Interviewer: A loop proline, paired with another from a separate loop, marks this site on a LexA family transcriptional regulator from Rhodomicrobium. The binder is a nanobody of 124 residues.

The target sequence is: MRDWTPDELRSIADRLRRARIDAGYDKASDAVRKFGWGYSRYMNYENGERAVPPKQAILFAAAFGVTVDYLYFGKGSALNKNEGVKALSSPTIRHIPLLALDNMDELKRIAEGSEPASSMAMPVFGEEALPGRCVFIDIRDKSMSHPYEPVSFEPGDKALIDLDAKPSPSDFVLALVPEEQTALFRLYREVGRAEDGSIIIDLVPLNPNFRTIRISSISPGQIIGVCRSIHRVFDLSTPTQRPRLG

The starting binder is: QVQLVESGGGLVQAGGSLRLSCAASGFIFSKFTMGWYRQAPGKQRELVAAIDSNDSTAYGDSVKGRFTISRGNAKNTVYLQMNSLSVEDTAVYYCARSFVGLGISTKEEYYKYWGQGTQVTVSS

Predicted structure:
């Protein structure tokens, strides 16, 4: 643990608070509840009353989408370059924007090739290679809910979408169809070809109570990404199911 | 910003051939349906050919069998090979990009971005 001066502690605390707000947690209680931290312990860091230990700095940086170098020293480039103290190397962390299916302005912008942006994001930890462009989609309806199937997407699930992937049959895809008011998260099924040689695609809900939507020469659409994983968070009233602050 | 730049137009004698190219930039080329439209003097703009992200193609009735659309995704370019040209093919030819990527619509309203056009003139 480095000995910080009072001015340095205040600067670290200010950057921690700024990072929290920029990550979409307007109040400290919002972040504490989301990540399962102790409120008083967290506030001692954000008030500058305690130095943030390296282990906590890693967790806070991950939670708020910044680097440990940003928190400690005010430097913003460390996530893109692994430069610095070897004993304190940061894990690979990305903050992936979280979007609702009805956020059509942003989804259309993403379809054009732009990087996703949102006031809400989810951290992804580890050293696995993530897709270059990706987004989390908040599943809020029951169109993909089928409790007796091996795969079911329930309201509250977050689907990680690879925005650069080309779909294959049986993938789960995020699609835009001009006649629809929201984006669709569906099973991708290639049905065949029309007389003119064009492909016919069905966007199939796993819930049979929802209708299949066909993409064809007379009803065109766009597949904007392919689902790579599903993320489900259980009840947060009991913190034993989450990573602990060291 | 989306840019579409046509080339390859010009004067050709009836029965001849031309190949149009459209260089595209500012978007993920492989994800969008691309089309060629044309407008002859005094006529409405009409679909000539379109190709979607799966290389499915469609053609206007007056050009089937004579014209071939293709795309080079590595070069971000869409092409129109025009064979057996006649005077009725004289028009300004426009490259267009749809806001969809699957399904080929003949509806002009699905094409959001347009090139400046290239003149094709077929002399008898």
């Amino acid at each position: 643990m480095r000995d910080w001066t009072p001015d340095e502690l205040r600067s670290i605390a200010d950057r921690l608070r700024r990072a929290r707000i920029d990550a979409g947690y307007d109040k400290a209680s919002d972040a504490v509840r989301k990540f399962g931290w102790g409120y008083s312990r967290y506030m001692n860091y954000e008030n500058g009353e305690r130095a943030v230990p390296p282990k906590q700095a890693i967790l806070f940086a991950a939670a708020f989408g910044v680097t440990v170098d940003y928190l400690y020293f005010g430097k913003g480039s460390a996530l893109n370059k692994n430069e610095g103290v070897k004993a304190l190397s940061s894990p690979t962390i990305r903050h992936i924007p979280l979007l609702a299916l009805d956020n059509m302005d942003e989804l259309k912008r993403i379809a054009e090739g732009s990087e996703p942006a949102s006031s809400m994001a989810m951290p992804v930890f580890g050293e696995e290679a993530l897709p270059g462009r990706c987004v989390f989609i908040d599943i809020r309806d029951k169109s993909m809910s089928h409790p007796y199937e091996p795969v079911s997407f329930e309201p509250g699930d977050k689907a990680l979408i690879d925005l650069d992937a080309k779909p294959s049959p049986s993938d789960f895809v995020l699609a835009l169809v001009p006649e629809e008011q929201t984006a669709l998260f569906r099973l991708y099924r290639e049905v065949g070809r029309a007389e003119d040689g064009s492909i016919i695609i069905d966007l199939v809900p796993l819930n049979p109570n929802f209708r299949t939507i066909r993409i064809s020469s007379i009803s065109p659409g766009q597949i904007i990404g392919v689902c790579r994983s599903i993320h489900r968070v259980f009840d947060l009233s009991t913190p034993t199911q989450r990573p602990r602050l060291g | 910003q989306v840019q579409l730049v046509e080339s390859g137009g010009g004067l050709v004698q009836a029965g001849g051939s031309l190949r149009l190219s459209c260089a595209a930039s500012g978007f993920i080329f492989s994800k969008f349906t691309m089309g060629w439209y044309r407008q002859a003097p005094g006529k409405q703009r009409e679909l000539v050919a379109a190709i979607d992200s799966n290389d499915s193609t469609a053609y206007g009735d007056s050009v089937k069998g004579r014209f071939t659309i293709s795309r080079g995704n590595a070069k971000n370019t869409v092409y129109l090979q025009m064979n057996s040209l006649s005077v009725e093919d004289t028009a300004v030819y426009y490259c267009a990009r749809s806001f969809v990527g699957l399904g080929i619509s003949t509806k002009e309203e699905y094409y959001k971005y347009w090139g400046q056009g290239t003149q094709v003139t077929v002399s008898s």

What are the comparisons based on?

Designer: Every structure and every effect on binding comes from computational prediction, and none is measured. Residues are numbered sequentially along each chain, without an antibody scheme. Each mutant is compared with the parent sequence, meaning the best design so far.

Interviewer: In the binder's CDR1, I28 rests against target G113. Is the I28T mutant predicted to bind more tightly?

Designer: No, predicted binding is weaker, and I28 stays. The mutant has no reliable pose, so its contacts cannot tell us why the smaller, more polar threonine does worse.

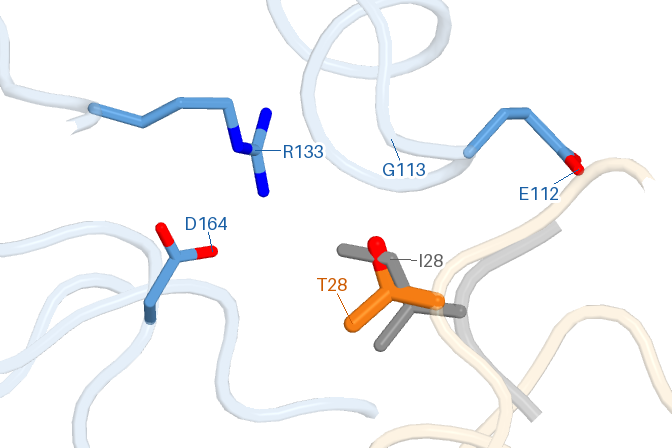
I28T near target E112, G113, R133 and D164, with the old side chain in gray, the new one in orange and target residues in blue. Dashes in these pictures mark polar contacts in a single prediction; the text follows the consensus of the predictions, so the two can differ.

Interviewer: V100Y changes a CDR3 valine that touches target P178, P220 and G221. Would it be expected to bind less well?

Designer: No, it is predicted to bind better, and it becomes the parent sequence. Tyrosine keeps those contacts and adds target V177 and Q222, probably because its ring covers more of the surface. Binder F99 shifts from target P178 to K108, and binder K112 forms a salt bridge with target E112. Meanwhile, binder F32 leaves target Q222, and binder Y110 loses its hydrogen bond to target E179.

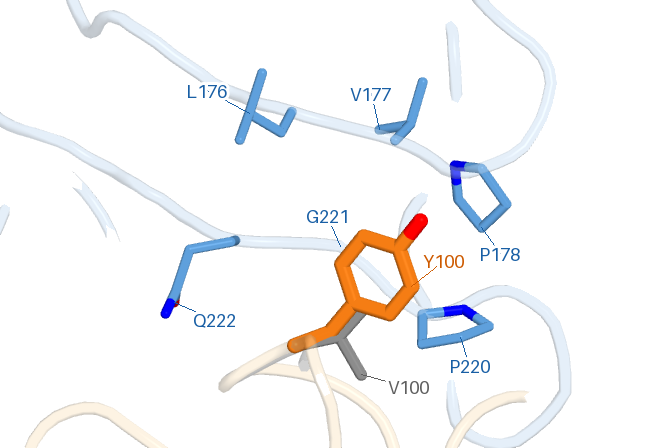
V100Y beside target L176, V177, P178, P220, G221 and Q222.

Interviewer: Binder L102 lies against target I201, I215 and I223 and shares a backbone hydrogen bond with G221. Binder I104 makes a similar bond with target S217. Characterise the outcome of L102S with I104Q.

Designer: Predicted binding is impaired, and neither substitution is kept. Serine may suit those isoleucines poorly, but the pose is uncertain and the two effects cannot be separated.

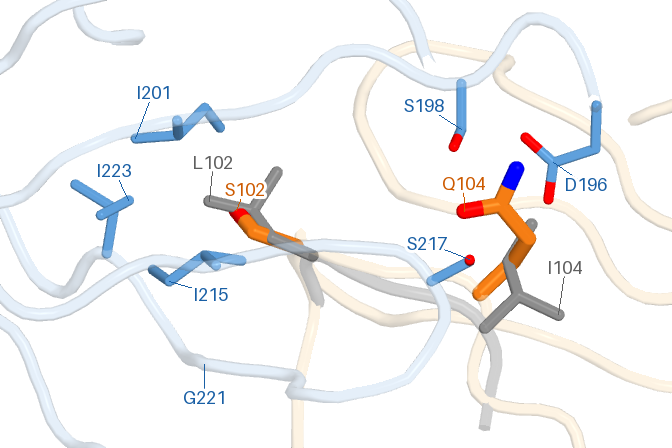
L102S and I104Q with target I201, I215, S217, G221 and I223.

Interviewer: Y110N replaces a CDR3 tyrosine lying against target P178 and P220. Does predicted affinity rise or fall?

Designer: It falls sharply in the prediction, so Y110 stays. No dependable pose emerges. Aromatic rings generally stack well on proline, and asparagine is probably too small to cover this pair.

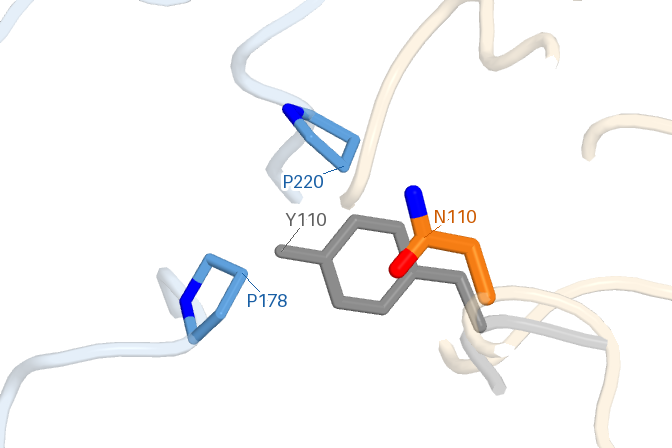
Y110N, laid onto the parent's pose, with target P178 and P220.

Interviewer: K112E reverses the charge of the binder's CDR3 lysine that pairs with target E112. Is modelled binding tighter?

Designer: Yes, it is predicted to be tighter, and this mutant becomes the parent sequence. Binder E112 now sits near the like charge of target E112, which does not explain a gain. However, binder F27 and I28 now touch that target glutamate, with I28 adding a backbone hydrogen bond. Breaking the salt bridge may let CDR1 settle closer.

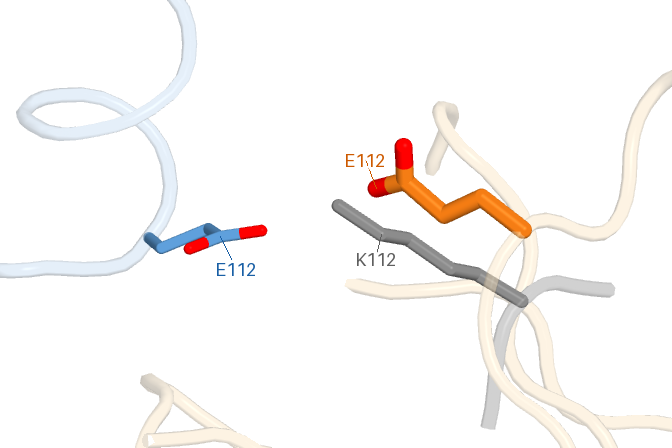
Binder K112E beside target E112.

Interviewer: F27Y and K31R come together in CDR1. F27 touches target E112, while K31 lies near target R133 and has a backbone hydrogen bond to Q222. Would this mutant be expected to bind less well?

Designer: No, predicted binding improves, and both substitutions enter the parent sequence. Y27 has no lasting target contact. R31 keeps the bond to target Q222, also rests against it, and hydrogen bonds to the backbones of target A111 and L163, though it remains near R133. Binder F99 also gains target A111. Arginine's branched tip plausibly bridges backbone carbonyls, but neither substitution is isolated here.

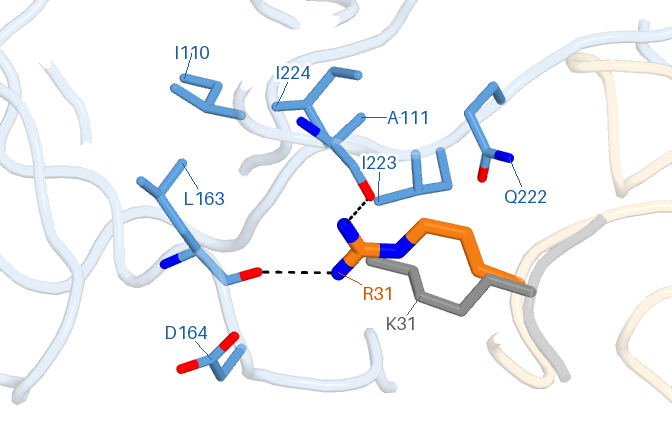
K31R among target A111, L163, D164, Q222 and I224.

Interviewer: R31S removes that arginine, and Y110K replaces the binder's ring on target P178 and P220. How would you characterise the pair?

Designer: Predicted binding is greatly impaired, and the parent sequence stands. The mutant cannot be placed with confidence. It may lose both hydrogen bonding and proline packing, in unknown proportions.

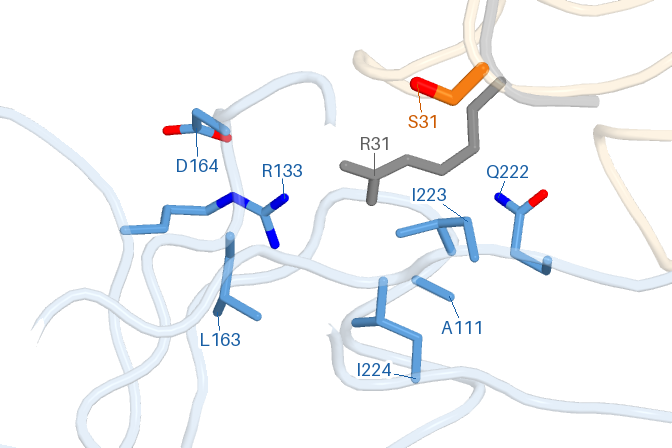
R31S with target A111, R133, L163 and Q222.

Interviewer: Binder Y100 now covers target L176, V177, P178, P220 and G221. Does Y100V lose or gain predicted affinity?

Designer: The predicted loss is large, so tyrosine stays. Valine no longer reaches target L176 or V177. Binder F99 gives up target K108, A111 and L176 for P178, and binder G101 gains a backbone hydrogen bond to target Q222. The tyrosine seems both to cover nonpolar surface and to position its neighbour.

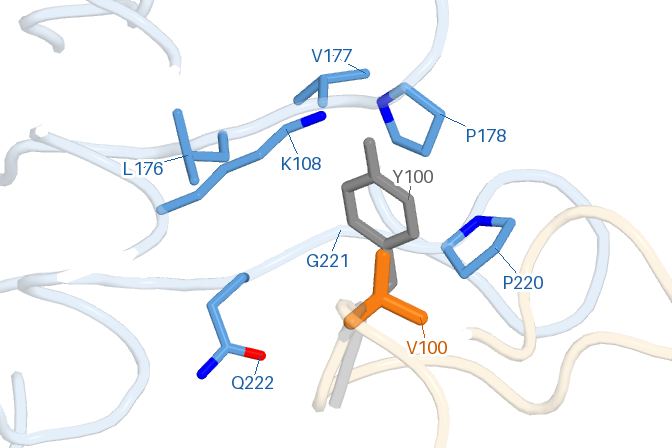
Y100V with target K108, L176, V177, P178, P220 and G221.

Interviewer: G103 in CDR3 only grazes target I215, S216, S217 and P220. Is G103I predicted to bind more tightly?

Designer: No, computed binding is weaker, and glycine remains. Isoleucine does settle against target I199, I215, S216 and S217. Binder Y27 gains target G113 and binder L102 gains target I215, while binder S56 loses target S198. The added contacts do not explain the loss; perhaps the loop needs glycine's backbone freedom.

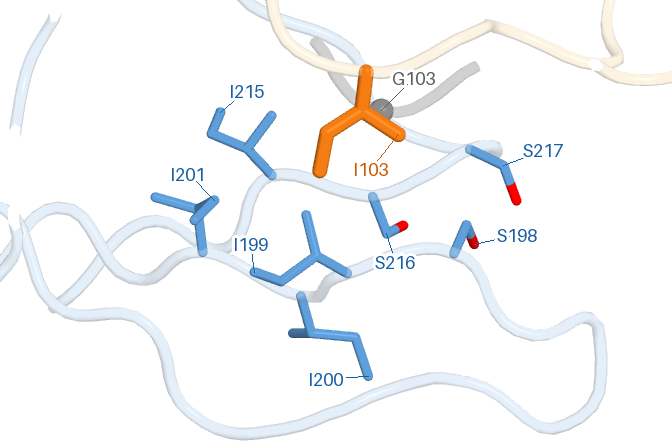
G103I near target S198, I199, I215, S216 and S217.

Interviewer: L102G strips away the binder side chain that meets target I201 and I223. Would you expect it to bind less well?

Designer: Yes, it is predicted to bind less well, so leucine is retained. The backbone bond to target G221 survives, and binder N54 picks up target I199, but the contacts with I201 and I223 vanish. That suggests the hydrophobic side chain contributes in its own right.

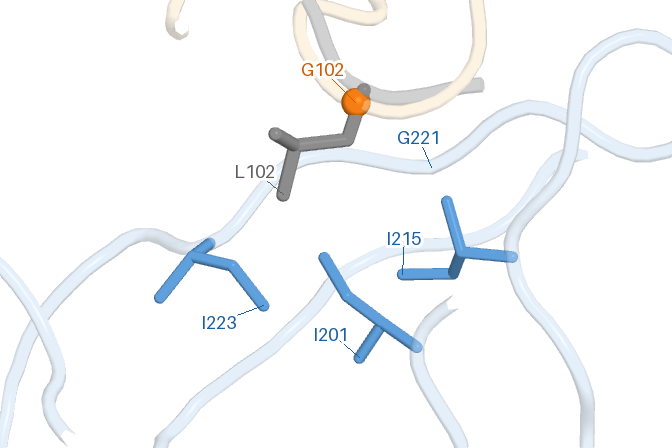
L102G with target I201, I215, G221 and I223.

Interviewer: In CDR1, F29 makes no consistent target contact, and F32 leans on target E112. Characterise F29L combined with F32W.

Designer: Modelled binding is severely impaired, and both are dropped. L29 still has no regular contact, while W32 touches target A111, E112 and Q222. Among other shifts, binder F99 loses target K108 and A111. The larger ring may crowd F99, or L29 may alter the loop's internal support; this mutant cannot distinguish them.

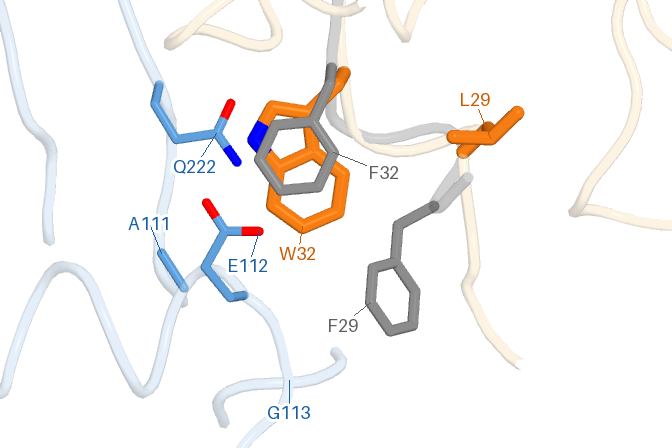
F32W and F29L with target A111, E112, G113 and Q222.

Interviewer: Binder F99 touches target K108, A111, L176 and Q222, with a backbone bond to Q222. Binder L102 meets target I201 and I223. Does F99K with L102S gain or lose predicted affinity?

Designer: It loses predicted affinity, and neither is carried forward. K99 merely brushes target Q222. S102 keeps the backbone bond to target G221 but trades I201 and I223 for I215. New contacts from binder R31, F32 and G101 apparently fail to offset the lost hydrophobic packing, though either substitution could dominate.

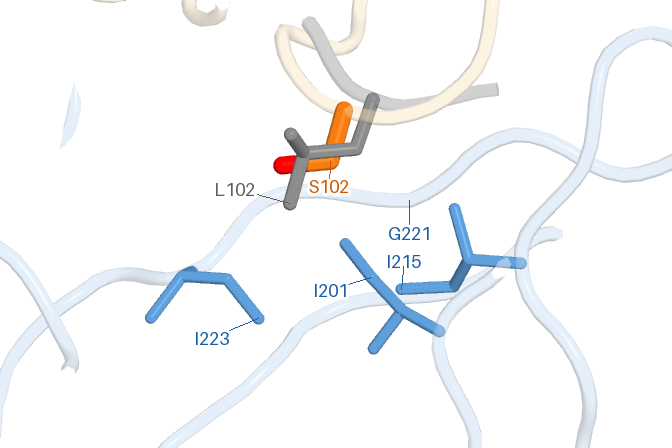
L102S beside target I201, I215, G221 and I223.

Interviewer: R31Y replaces the binder arginine that bonds to the backbones of target A111 and L163 and rests on Q222. Is predicted binding tighter?

Designer: No, it is predicted to be weaker, so R31 stays. Tyrosine keeps the backbone bond to target Q222 but lies against target D7 and K166, and binder F99 gains target E112. Losing the bonds to A111 and L163 is the likely cost.

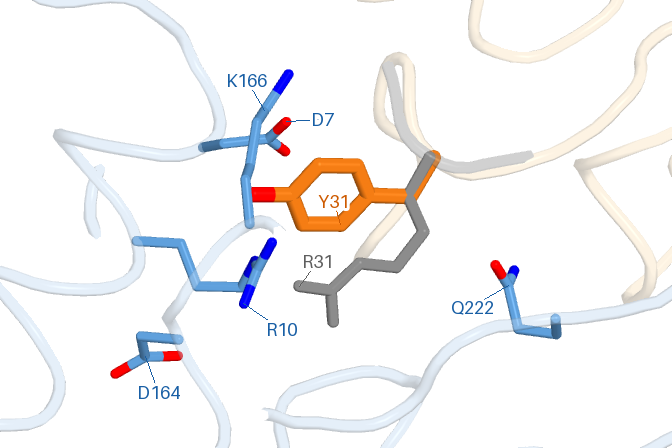
R31Y, with the old binder laid onto the new pose, near target D7, R10, D164, K166 and Q222.

Interviewer: L102I swaps the binder leucine on target I201 and I223 for its isomer. Would that be expected to bind less well?

Designer: Yes, less well in the prediction, and leucine remains. I102 keeps target I223 and the G221 backbone bond but exchanges I201 for I215. Both side chains are hydrophobic, so the position of the branch probably matters.

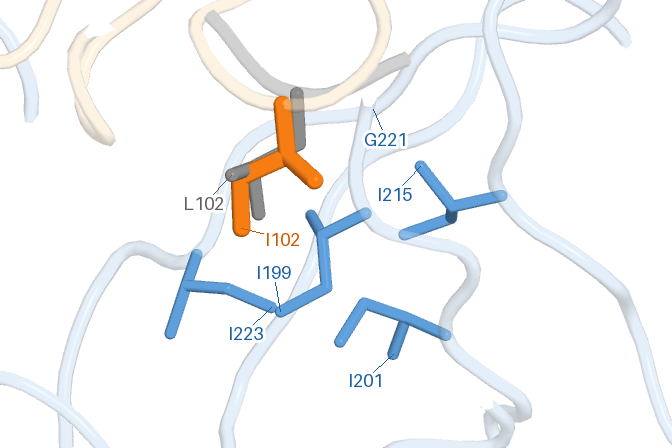
L102I among target I199, I201, I215, G221 and I223.

Interviewer: L102R changes that same leucine, together with Y110N at the binder tyrosine on target P178 and P220. Characterise the outcome.

Designer: Computed binding is greatly impaired, and the parent sequence is unchanged. R102 touches target I201 and I215, keeps the G221 bond and hydrogen bonds to Y188, but loses I223. N110 scarcely reaches target P220. Y110N alone causes a large predicted loss in an earlier parent, so it could account for this; arginine's share is unknown.

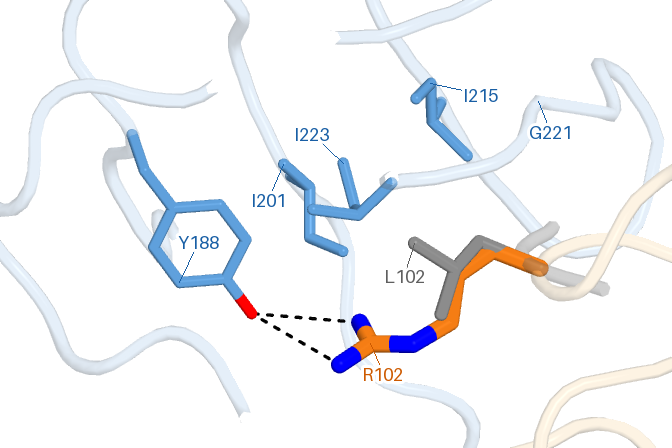
L102R with target Y188, I201, I215, G221 and I223.

Interviewer: F32Y adds a hydroxyl to the binder ring resting on target E112. Is that a predicted gain or loss of affinity?

Designer: A large predicted loss, so F32 stays. Y32 hydrogen bonds to the backbone of target A111 and no longer rests on E112. Binder Y27 gains target G113, and binder R31 bonds to the backbone of target I223. Tryptophan here also appears in a much poorer mutant, so space may be tight, but the contacts hardly explain so large a drop.

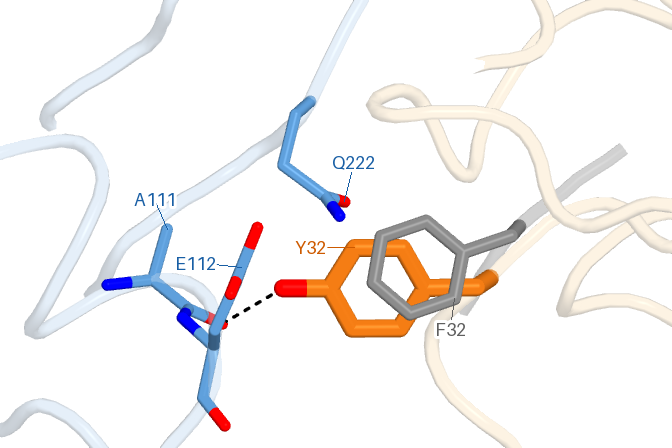
F32Y beside target A111, E112 and Q222.

Interviewer: Y110R replaces the binder's ring on target P178 and P220 with arginine. Is it predicted to bind more tightly?

Designer: No, predicted binding is weaker, and tyrosine is kept. Arginine still touches both prolines, although binder S105 loses target P220, while binder Y27 and F99 gain target G113 and E112 respectively. Its long chain and flat tip probably imitate a ring only in part.

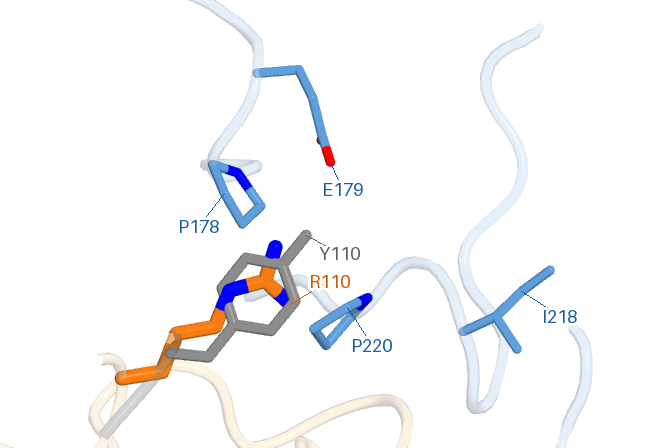
Y110R with target P178, E179, I218 and P220.

Interviewer: Which design ranks highest overall?

Designer: The one carrying F27Y, K31R, V100Y and K112E. It is predicted to bind far better than the start, with a confidently modelled interface.

Its sequence is: QVQLVESGGGLVQAGGSLRLSCAASGYIFSRFTMGWYRQAPGKQRELVAAIDSNDSTAYGDSVKGRFTISRGNAKNTVYLQMNSLSVEDTAVYYCARSFYGLGISTKEEYYEYWGQGTQVTVSS

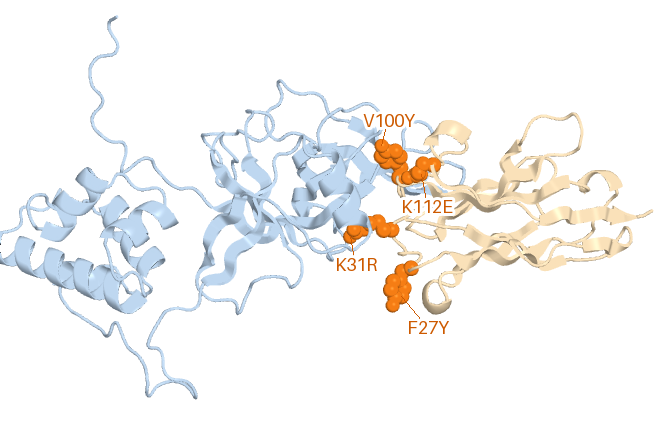
The whole final complex, with the target in pale blue, the binder in pale orange and the side chains that differ from the start as orange spheres.

Interviewer: What does this target want from a binder?

Designer: The predictions favor a CDR3 that lays aromatic rings over the target's prolines: Y100 across target L176, V177, P178 and P220, and Y110 on P178 and P220. They favor leucine at binder position 102 against target I201 and I223, and glycine at binder 103. The backbones of binder G101 and L102 bond to target G221, and binder F99 spans target K108, A111, L176 and Q222, though its contribution is not isolated.

In CDR1, they favor isoleucine over threonine at 28, arginine at 31 to reach the target's backbone, and phenylalanine at 32 against target E112. Binder R97 keeps a salt bridge to that glutamate, yet binder position 112 does better as glutamate than as lysine.

The changes they disfavor in the binder are shrinking Y100, removing the ring at 110, reshaping L102, and adding bulk at 32 or 103, even when doing so brings new contacts.